Scientist: How does a nanobody hold a surface where small and oily side chains lie among charged ones, with water competing for every polar group? The target is the CRISPR-associated endoribonuclease Cas2 from Fibrobacter.

Target sequence: MKYLVAFDISNSRRRGRMVKLCLATGFRVQKSVFESFLDSVQVASFENEAEKIIDPDTDSVRLYPIDARADEGVRIVGCGKRIENPAFKVL

Starting nanobody: EVQLVESGGGLVQTGDSLRLSCAASGSLSGLNAMAWFRQAPGKQRELVARVFGGGGADYADFAKVRFTISRDTAKQTVYLQMSSLRPEDTAVYYCAVLSFGDDYWGQGTQVTVSS

Predicted structure:
Amino acid sequence: MKYLVAFDISNSRRRGRMVKLCLATGFRVQKSVFESFLDSVQVASFENEAEKIIDPDTDSVRLYPIDARADEGVRIVGCGKRIENPAFKVL
Amino acid sequence: EVQLVESGGGLVQTGDSLRLSCAASGSLSGLNAMAWFRQAPGKQRELVARVFGGGGADYADFAKVRFTISRDTAKQTVYLQMSSLRPEDTAVYYCAVLSFGDDYWGQGTQVTVSS
């Protein structure tokens, strides 16, 4: 499933680690916004790794599930492109 | 620790198809992408395609129409189906696992497309 991952991390080292985590799971669409492709087990793993990275007093990470209908409705103004999700259809 | 073994390369003719395979041995982080890169003589290594655990895939522009990446998570294996091959596809093709911790690279497999 696709997730929109957005984070607010001011510390450069922690932010760099979060970017690396996000790049292992999806595409960067803005400086601190990614589209990640995670199943239910992987979402839990992602959250666990994010907890190890962030300072809970100053940092935040949000994961918004984007189903196929929502993904098709994405609109873009300015530079950037839509990220296609080649979902495998179950027979 | 993690080792990647590519197979499926070889010499083919223009218009042929070829399927590359890469199996990862050892334990992978649950958060990874598996990918194919290629490097032609005298050129920089370039991404061909990558596939994420959640099913999304990314393709270089030259690969979007003619190549398909897929993975078998249970076998820790990634595939690259290449169709309508052209001489400019001639390169060493590298398998990679791109993870939060370490990146892992295969030894590469030669693909040669004759005219």

Colleague: Numbering runs sequentially along each chain, without an antibody scheme. The structures and outcomes here are computed, so they are plausible but untested. At the start, the binder's L31 in CDR1 rests on target T25, Q42, S45 and F46. Its F52 in CDR2 covers target A24 through F27, plus F37, and its F100 in CDR3 lies against target R17, K20, L21 and I53.

Scientist: Briefly, how does R50N, in CDR2, change binding?

Colleague: It is predicted to erode binding. Arginine only grazes target L23, G26 and F27, yet asparagine leaves no reliable pose. The longer reach or the charge may matter.

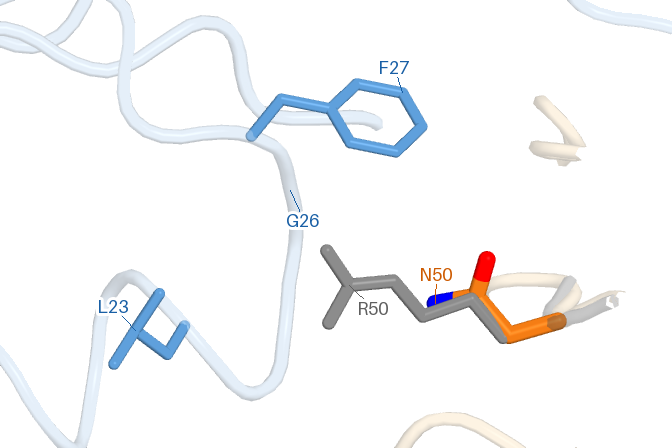
R50N near target L23, G26 and F27, with the old side chain gray, the new one orange and target residues blue. Throughout, dashed lines are the polar contacts of just the one model drawn; the text goes by what most predictions agree on, which may be fewer bonds.

Scientist: Is the L31R variant predicted to bind more strongly?

Colleague: No, more weakly, and its placement is uncertain. Leucine's spot against target T25 and F46 probably suits a charged group poorly.

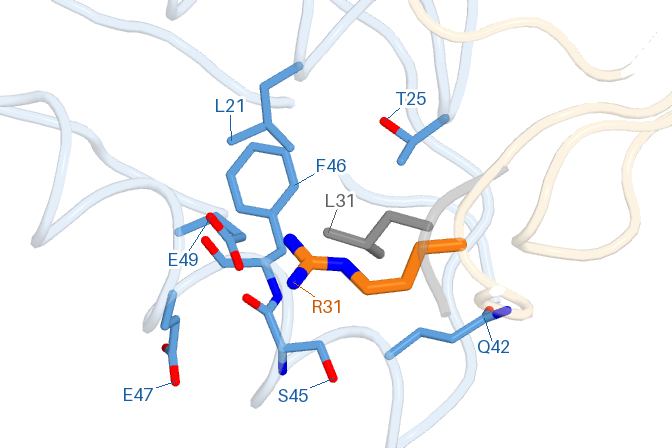
L31R laid onto the earlier pose, near target T25, Q42, S45 and F46.

Scientist: Following D58E, in CDR2, how does the binder compare with the reference, the best design so far?

Colleague: It is expected to bind comparably. Either acid lies against target F27, so the extra length seems tolerated, though the binder's G30 and F100 lose backbone hydrogen bonds. The starting design remains the reference.

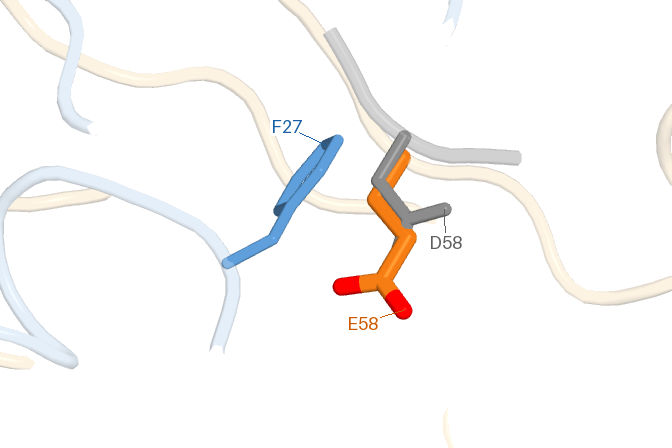
D58E beside target F27.

Scientist: What does N32P, in CDR1, do to binding?

Colleague: It sharply erodes predicted binding. Asparagine just brushes target A24, and proline gives no dependable pose. Its ring restricts the backbone and might distort the loop next to the binder's L31.

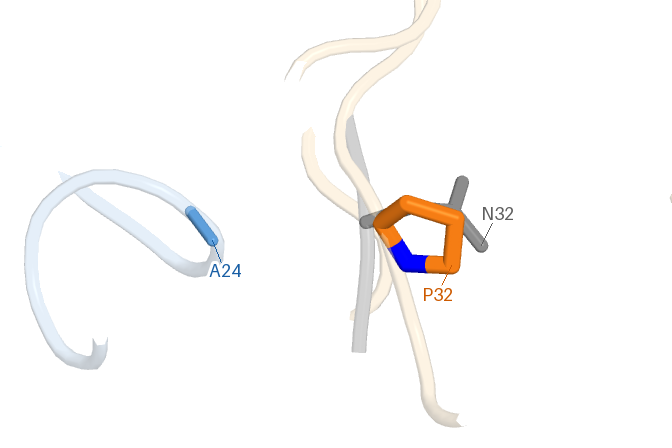
N32P laid onto the earlier pose, near target A24.

Scientist: Does G54L, in CDR2, bind more strongly?

Colleague: No, it appears comparable in the model and is not kept. Glycine's backbone hydrogen-bonds to target F37 and Q42, whereas leucine lies against target L38, D39 and Q42 in a shifted pose. The new packing may merely offset the lost bonds.

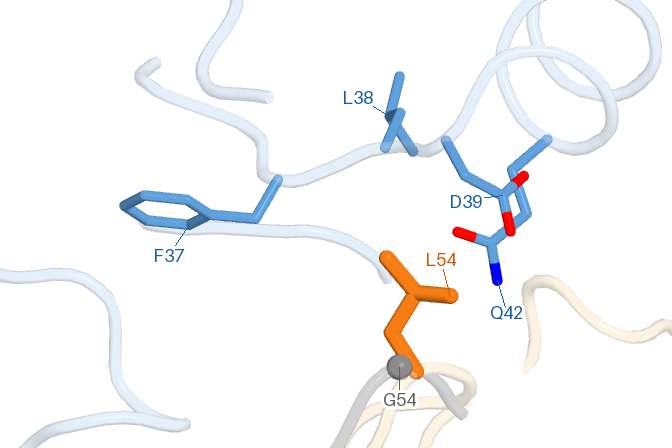
G54L near target F37, L38, D39 and Q42, with the old binder laid onto the new pose.

Scientist: After F52H, how does the binder compare?

Colleague: It is predicted to bind worse than the reference, with no settled pose. Histidine is smaller and more polar, probably a poorer cover for target A24 through F27 than phenylalanine.

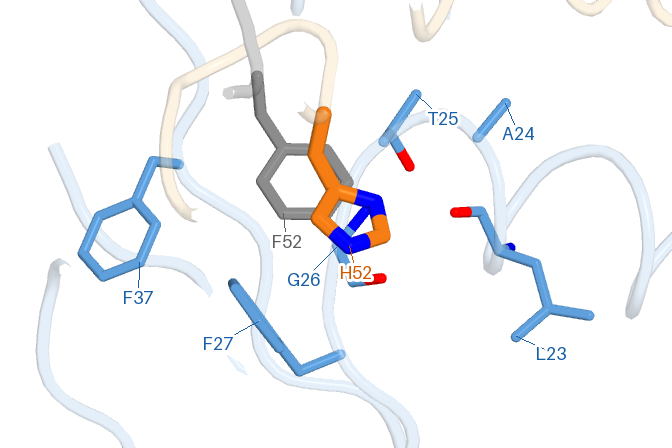
F52H near target A24, T25, G26, F27 and F37.

Scientist: How does G30K+G53S, spanning CDR1 and CDR2, change binding?

Colleague: It boosts predicted binding and becomes the reference. Lysine keeps glycine's backbone hydrogen bond to target Q42 and adds packing on target V41. Serine turns a faint contact into a hydrogen bond with that same Q42. Elsewhere, the binder's D58 forms a salt bridge with target R82, and its F37 and L98 meet target F88. Neither mutation can be credited alone.

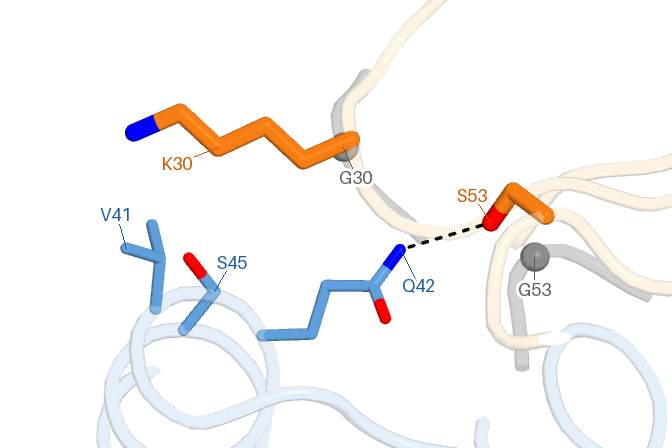
G30K+G53S near target V41, Q42 and S45.

Scientist: Is N32L predicted to bind more strongly?

Colleague: No, far more weakly, and it cannot be placed with confidence. Asparagine's light touch on target A24 explains little. Since proline also fares badly, asparagine may support the loop's shape.

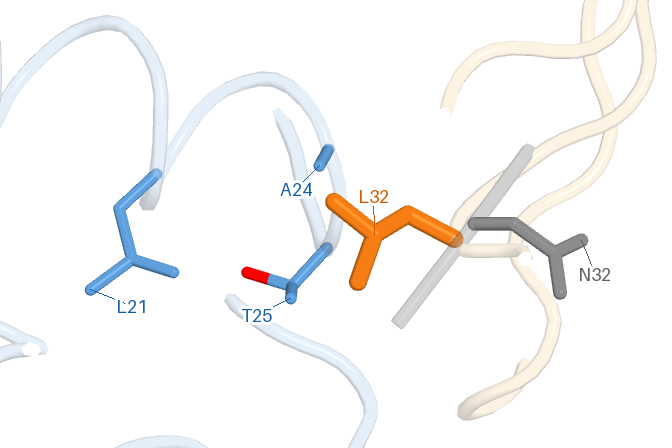
N32L laid onto the earlier pose, near target L21, A24 and T25.

Scientist: Following G54D+D103S, in CDR2 and CDR3, how does the binder compare?

Colleague: It is expected to bind far worse, without a reliable pose. In the reference, the binder's G54 skims target F37, L38 and Q42, while its D103 has no lasting contact. Aspartate may be costly beside those oily residues, but either mutation could be responsible.

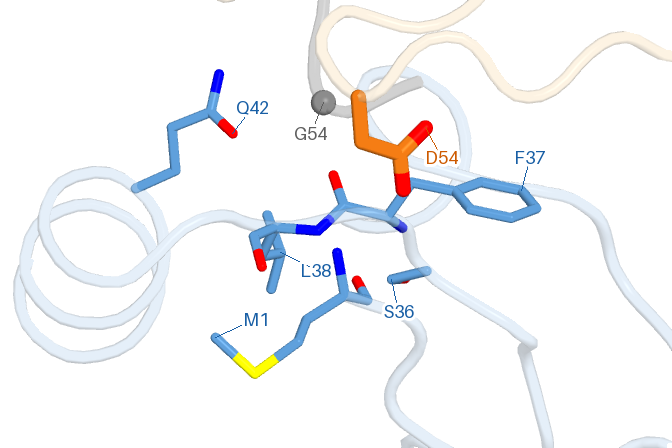
G54D laid onto the earlier pose, near target F37, L38 and Q42.

Scientist: What is the effect of F52W+G56E, both in CDR2?

Colleague: Predicted binding drops steeply, and the pose is uncertain. Tryptophan may be too bulky for phenylalanine's place on target A24, T25 and G26. Glutamate also adds charge where glycine grazes target F37, so the cause is unresolved.

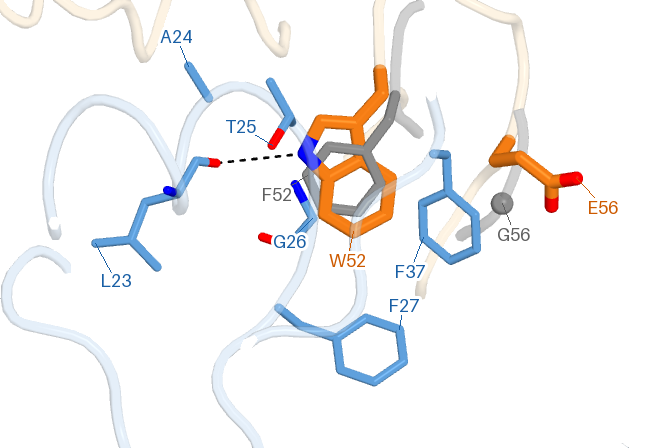
F52W+G56E near target A24, T25, G26, F27 and F37.

Scientist: Does A57T, in CDR2, bind more strongly?

Colleague: No, the prediction is comparable, and the reference stands. Neither alanine nor threonine keeps in contact with the target here.

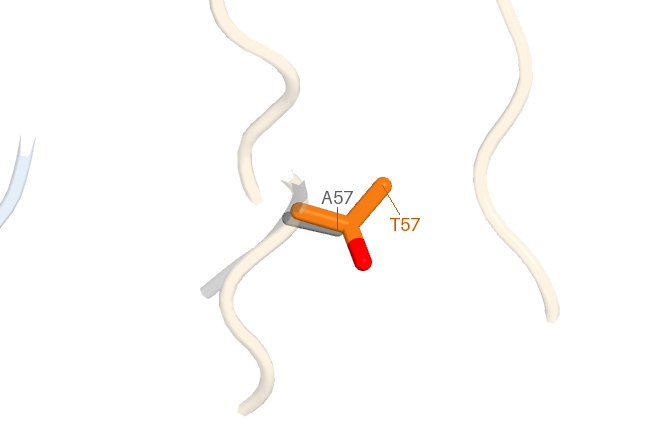
A57T, with no target residue close enough to draw.

Scientist: With L98Y, in CDR3, how does the binder compare?

Colleague: It is predicted to bind far better and becomes the reference. Leucine rests on target F88. Tyrosine keeps that contact, extends to target L23, A24 and A87, and hydrogen-bonds to the backbone of target K20. A broad ring with a polar tip seems well suited to this patch. The binder's A35, A96 and W105 also meet target F88, although its F100 and G101 lose their backbone bonds to target K20.

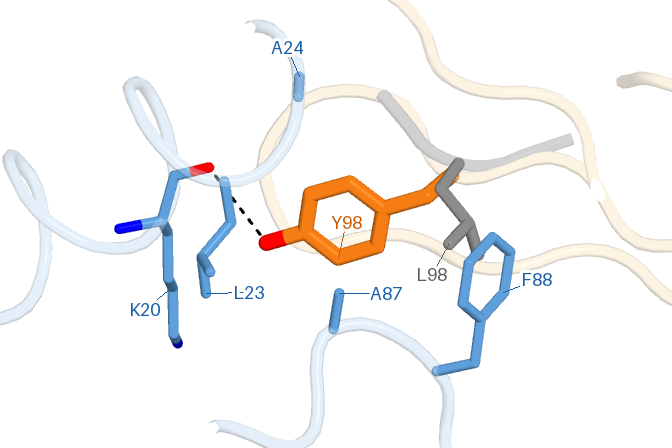
L98Y among target K20, L23, A24, A87 and F88.

Scientist: How does K30S change binding?

Colleague: It leaves predicted binding about as is, so lysine stays. Serine gives up the contact with target V41 and the backbone bond to target Q42, and the binder's F100 loses packing on target K20, L21 and I53. Those contacts appear dispensable here.

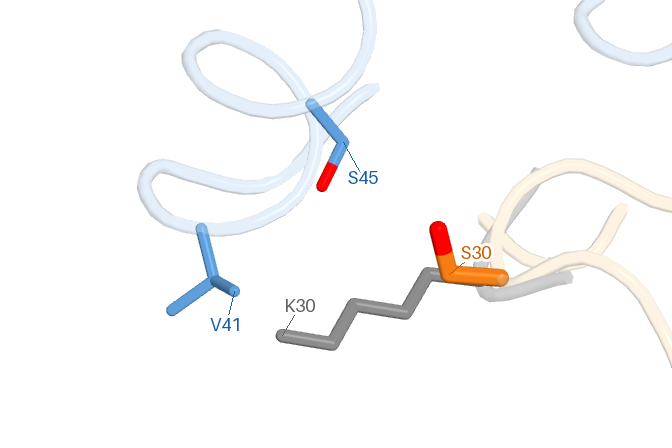
K30S near target V41 and S45.

Scientist: On the present reference, does A57T bind more strongly?

Colleague: Yes, it appears stronger in the model and is carried forward. Alanine skims target F27, and threonine only adds a brush with target P86, but the pose shifts. The binder's S29 now hydrogen-bonds to target E49, its R50 bonds to the backbone of target L23, and its A33 rests on target A24, while its K30 lets go of target V41 and Q42. The benefit looks indirect and may depend on the binder's Y98, absent in the earlier A57T round.

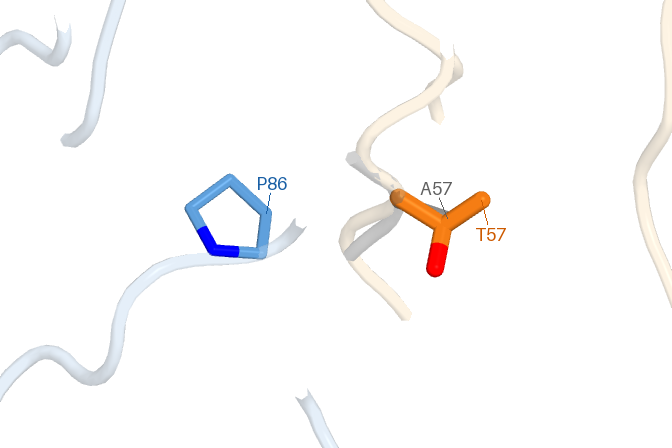
A57T near target P86, with the old binder laid onto the new pose.

Scientist: Following L31I, how does the binder compare?

Colleague: It is expected to bind far worse, with no trustworthy pose. Isoleucine is as oily as leucine but branches nearer the backbone. Together with the arginine result, this suggests that the spot on target T25, Q42, S45 and F46 selects for shape.

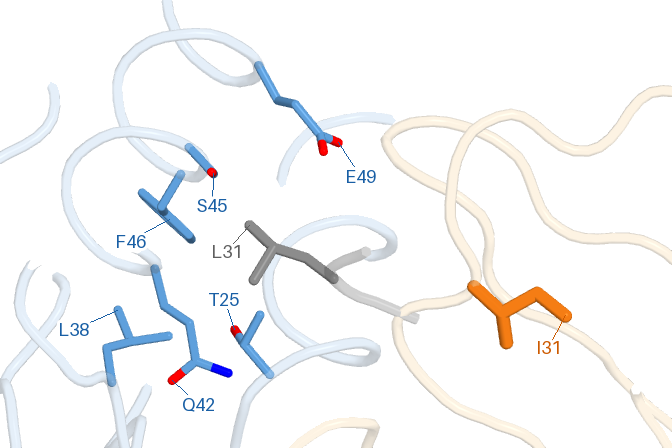
L31I laid onto the earlier pose, near target T25, Q42, S45 and F46.

Scientist: What does D58L do to binding?

Colleague: It greatly erodes predicted binding and leaves the pose in doubt. Aspartate lies against target F27, which might seem to invite leucine. Since glutamate is tolerated in an earlier round, the acid group probably matters, perhaps because basic target residues are nearby.

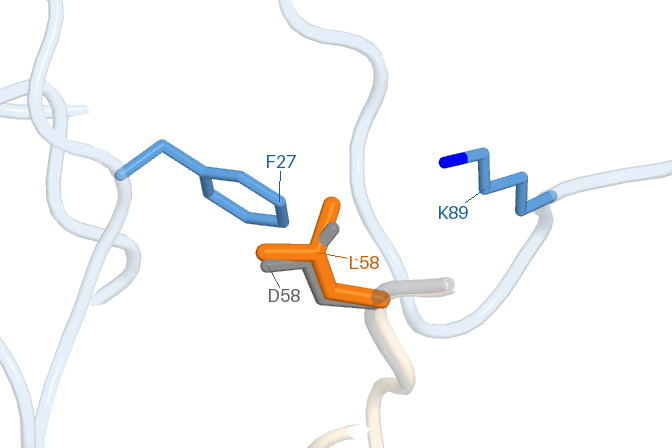
D58L laid onto the earlier pose, near target F27 and K89.

Scientist: Is A33S, in CDR1, predicted to bind more strongly?

Colleague: No, more weakly. Alanine sits against target A24, which serine scarcely reaches. The pose shifts, and the binder's S29 and R50 lose their hydrogen bonds, apparently outweighing new packing on target F88 and F37. A hydroxyl probably suits this small nonpolar contact poorly.

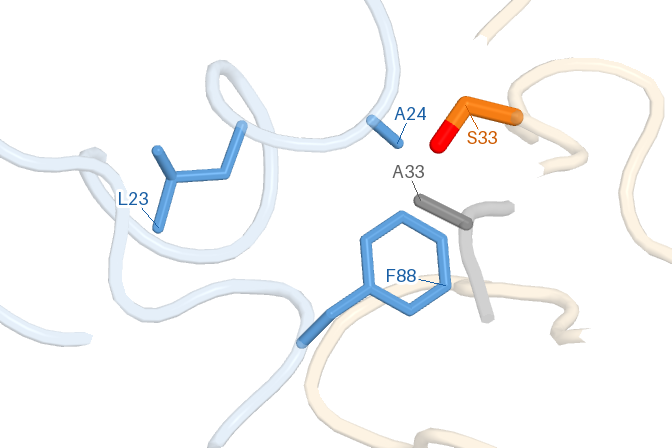
A33S near target L23, A24 and F88.

Scientist: After Y98N, how does the binder compare?

Colleague: It is predicted to bind far worse, with no convincing pose. Asparagine can hydrogen-bond, but it probably cannot replace the ring covering target K20, L23 and A24.

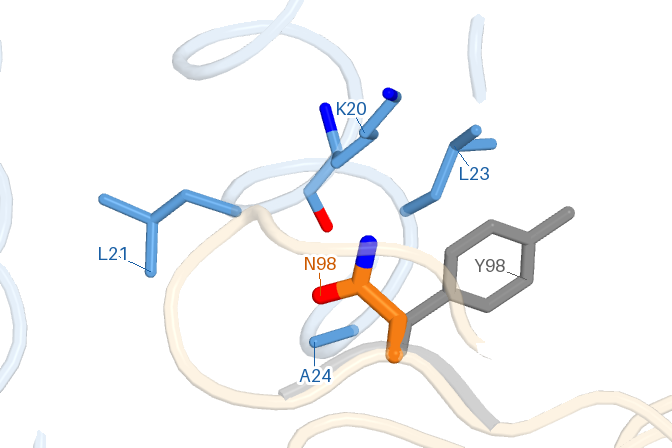
Y98N laid onto the earlier pose, near target K20, L21, L23 and A24.

Scientist: Which design is best overall?

Colleague: The one carrying G30K+G53S+A57T+L98Y, with a confidently modelled interface and far better predicted binding than the start.

Final sequence: EVQLVESGGGLVQTGDSLRLSCAASGSLSKLNAMAWFRQAPGKQRELVARVFSGGGTDYADFAKVRFTISRDTAKQTVYLQMSSLRPEDTAVYYCAVYSFGDDYWGQGTQVTVSS

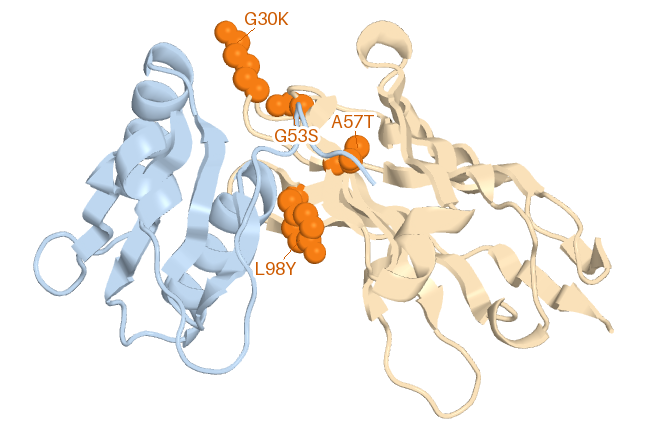
The final complex, with the target pale blue, the binder pale orange and side chains that differ from the start as orange spheres.

Scientist: So what does this target want from a binder?

Colleague: The predictions favor closely fitted cover for target K20 through F27. On the binder, that means tyrosine at 98, phenylalanine at 52, alanine at 33 and leucine at 31, which also reaches target F46.

Polar contacts surround that core. The binder's R50 hydrogen-bonds to the backbone of target L23 and G26, its S29 to target E49, and its F100 and G101 backbones to target R17. Its D61 and D103 form salt bridges with target K81 and K20, respectively, though its K64 sits near the like charge of K81.

The predictions also favor keeping the binder's N32 and an acid at 58, with threonine at 57 alongside Y98. Position 30 accepts lysine or serine. They disfavor shortening R50 to asparagine, putting charge or early branching at 31, and placing small polar side chains at 33, 52 or 98.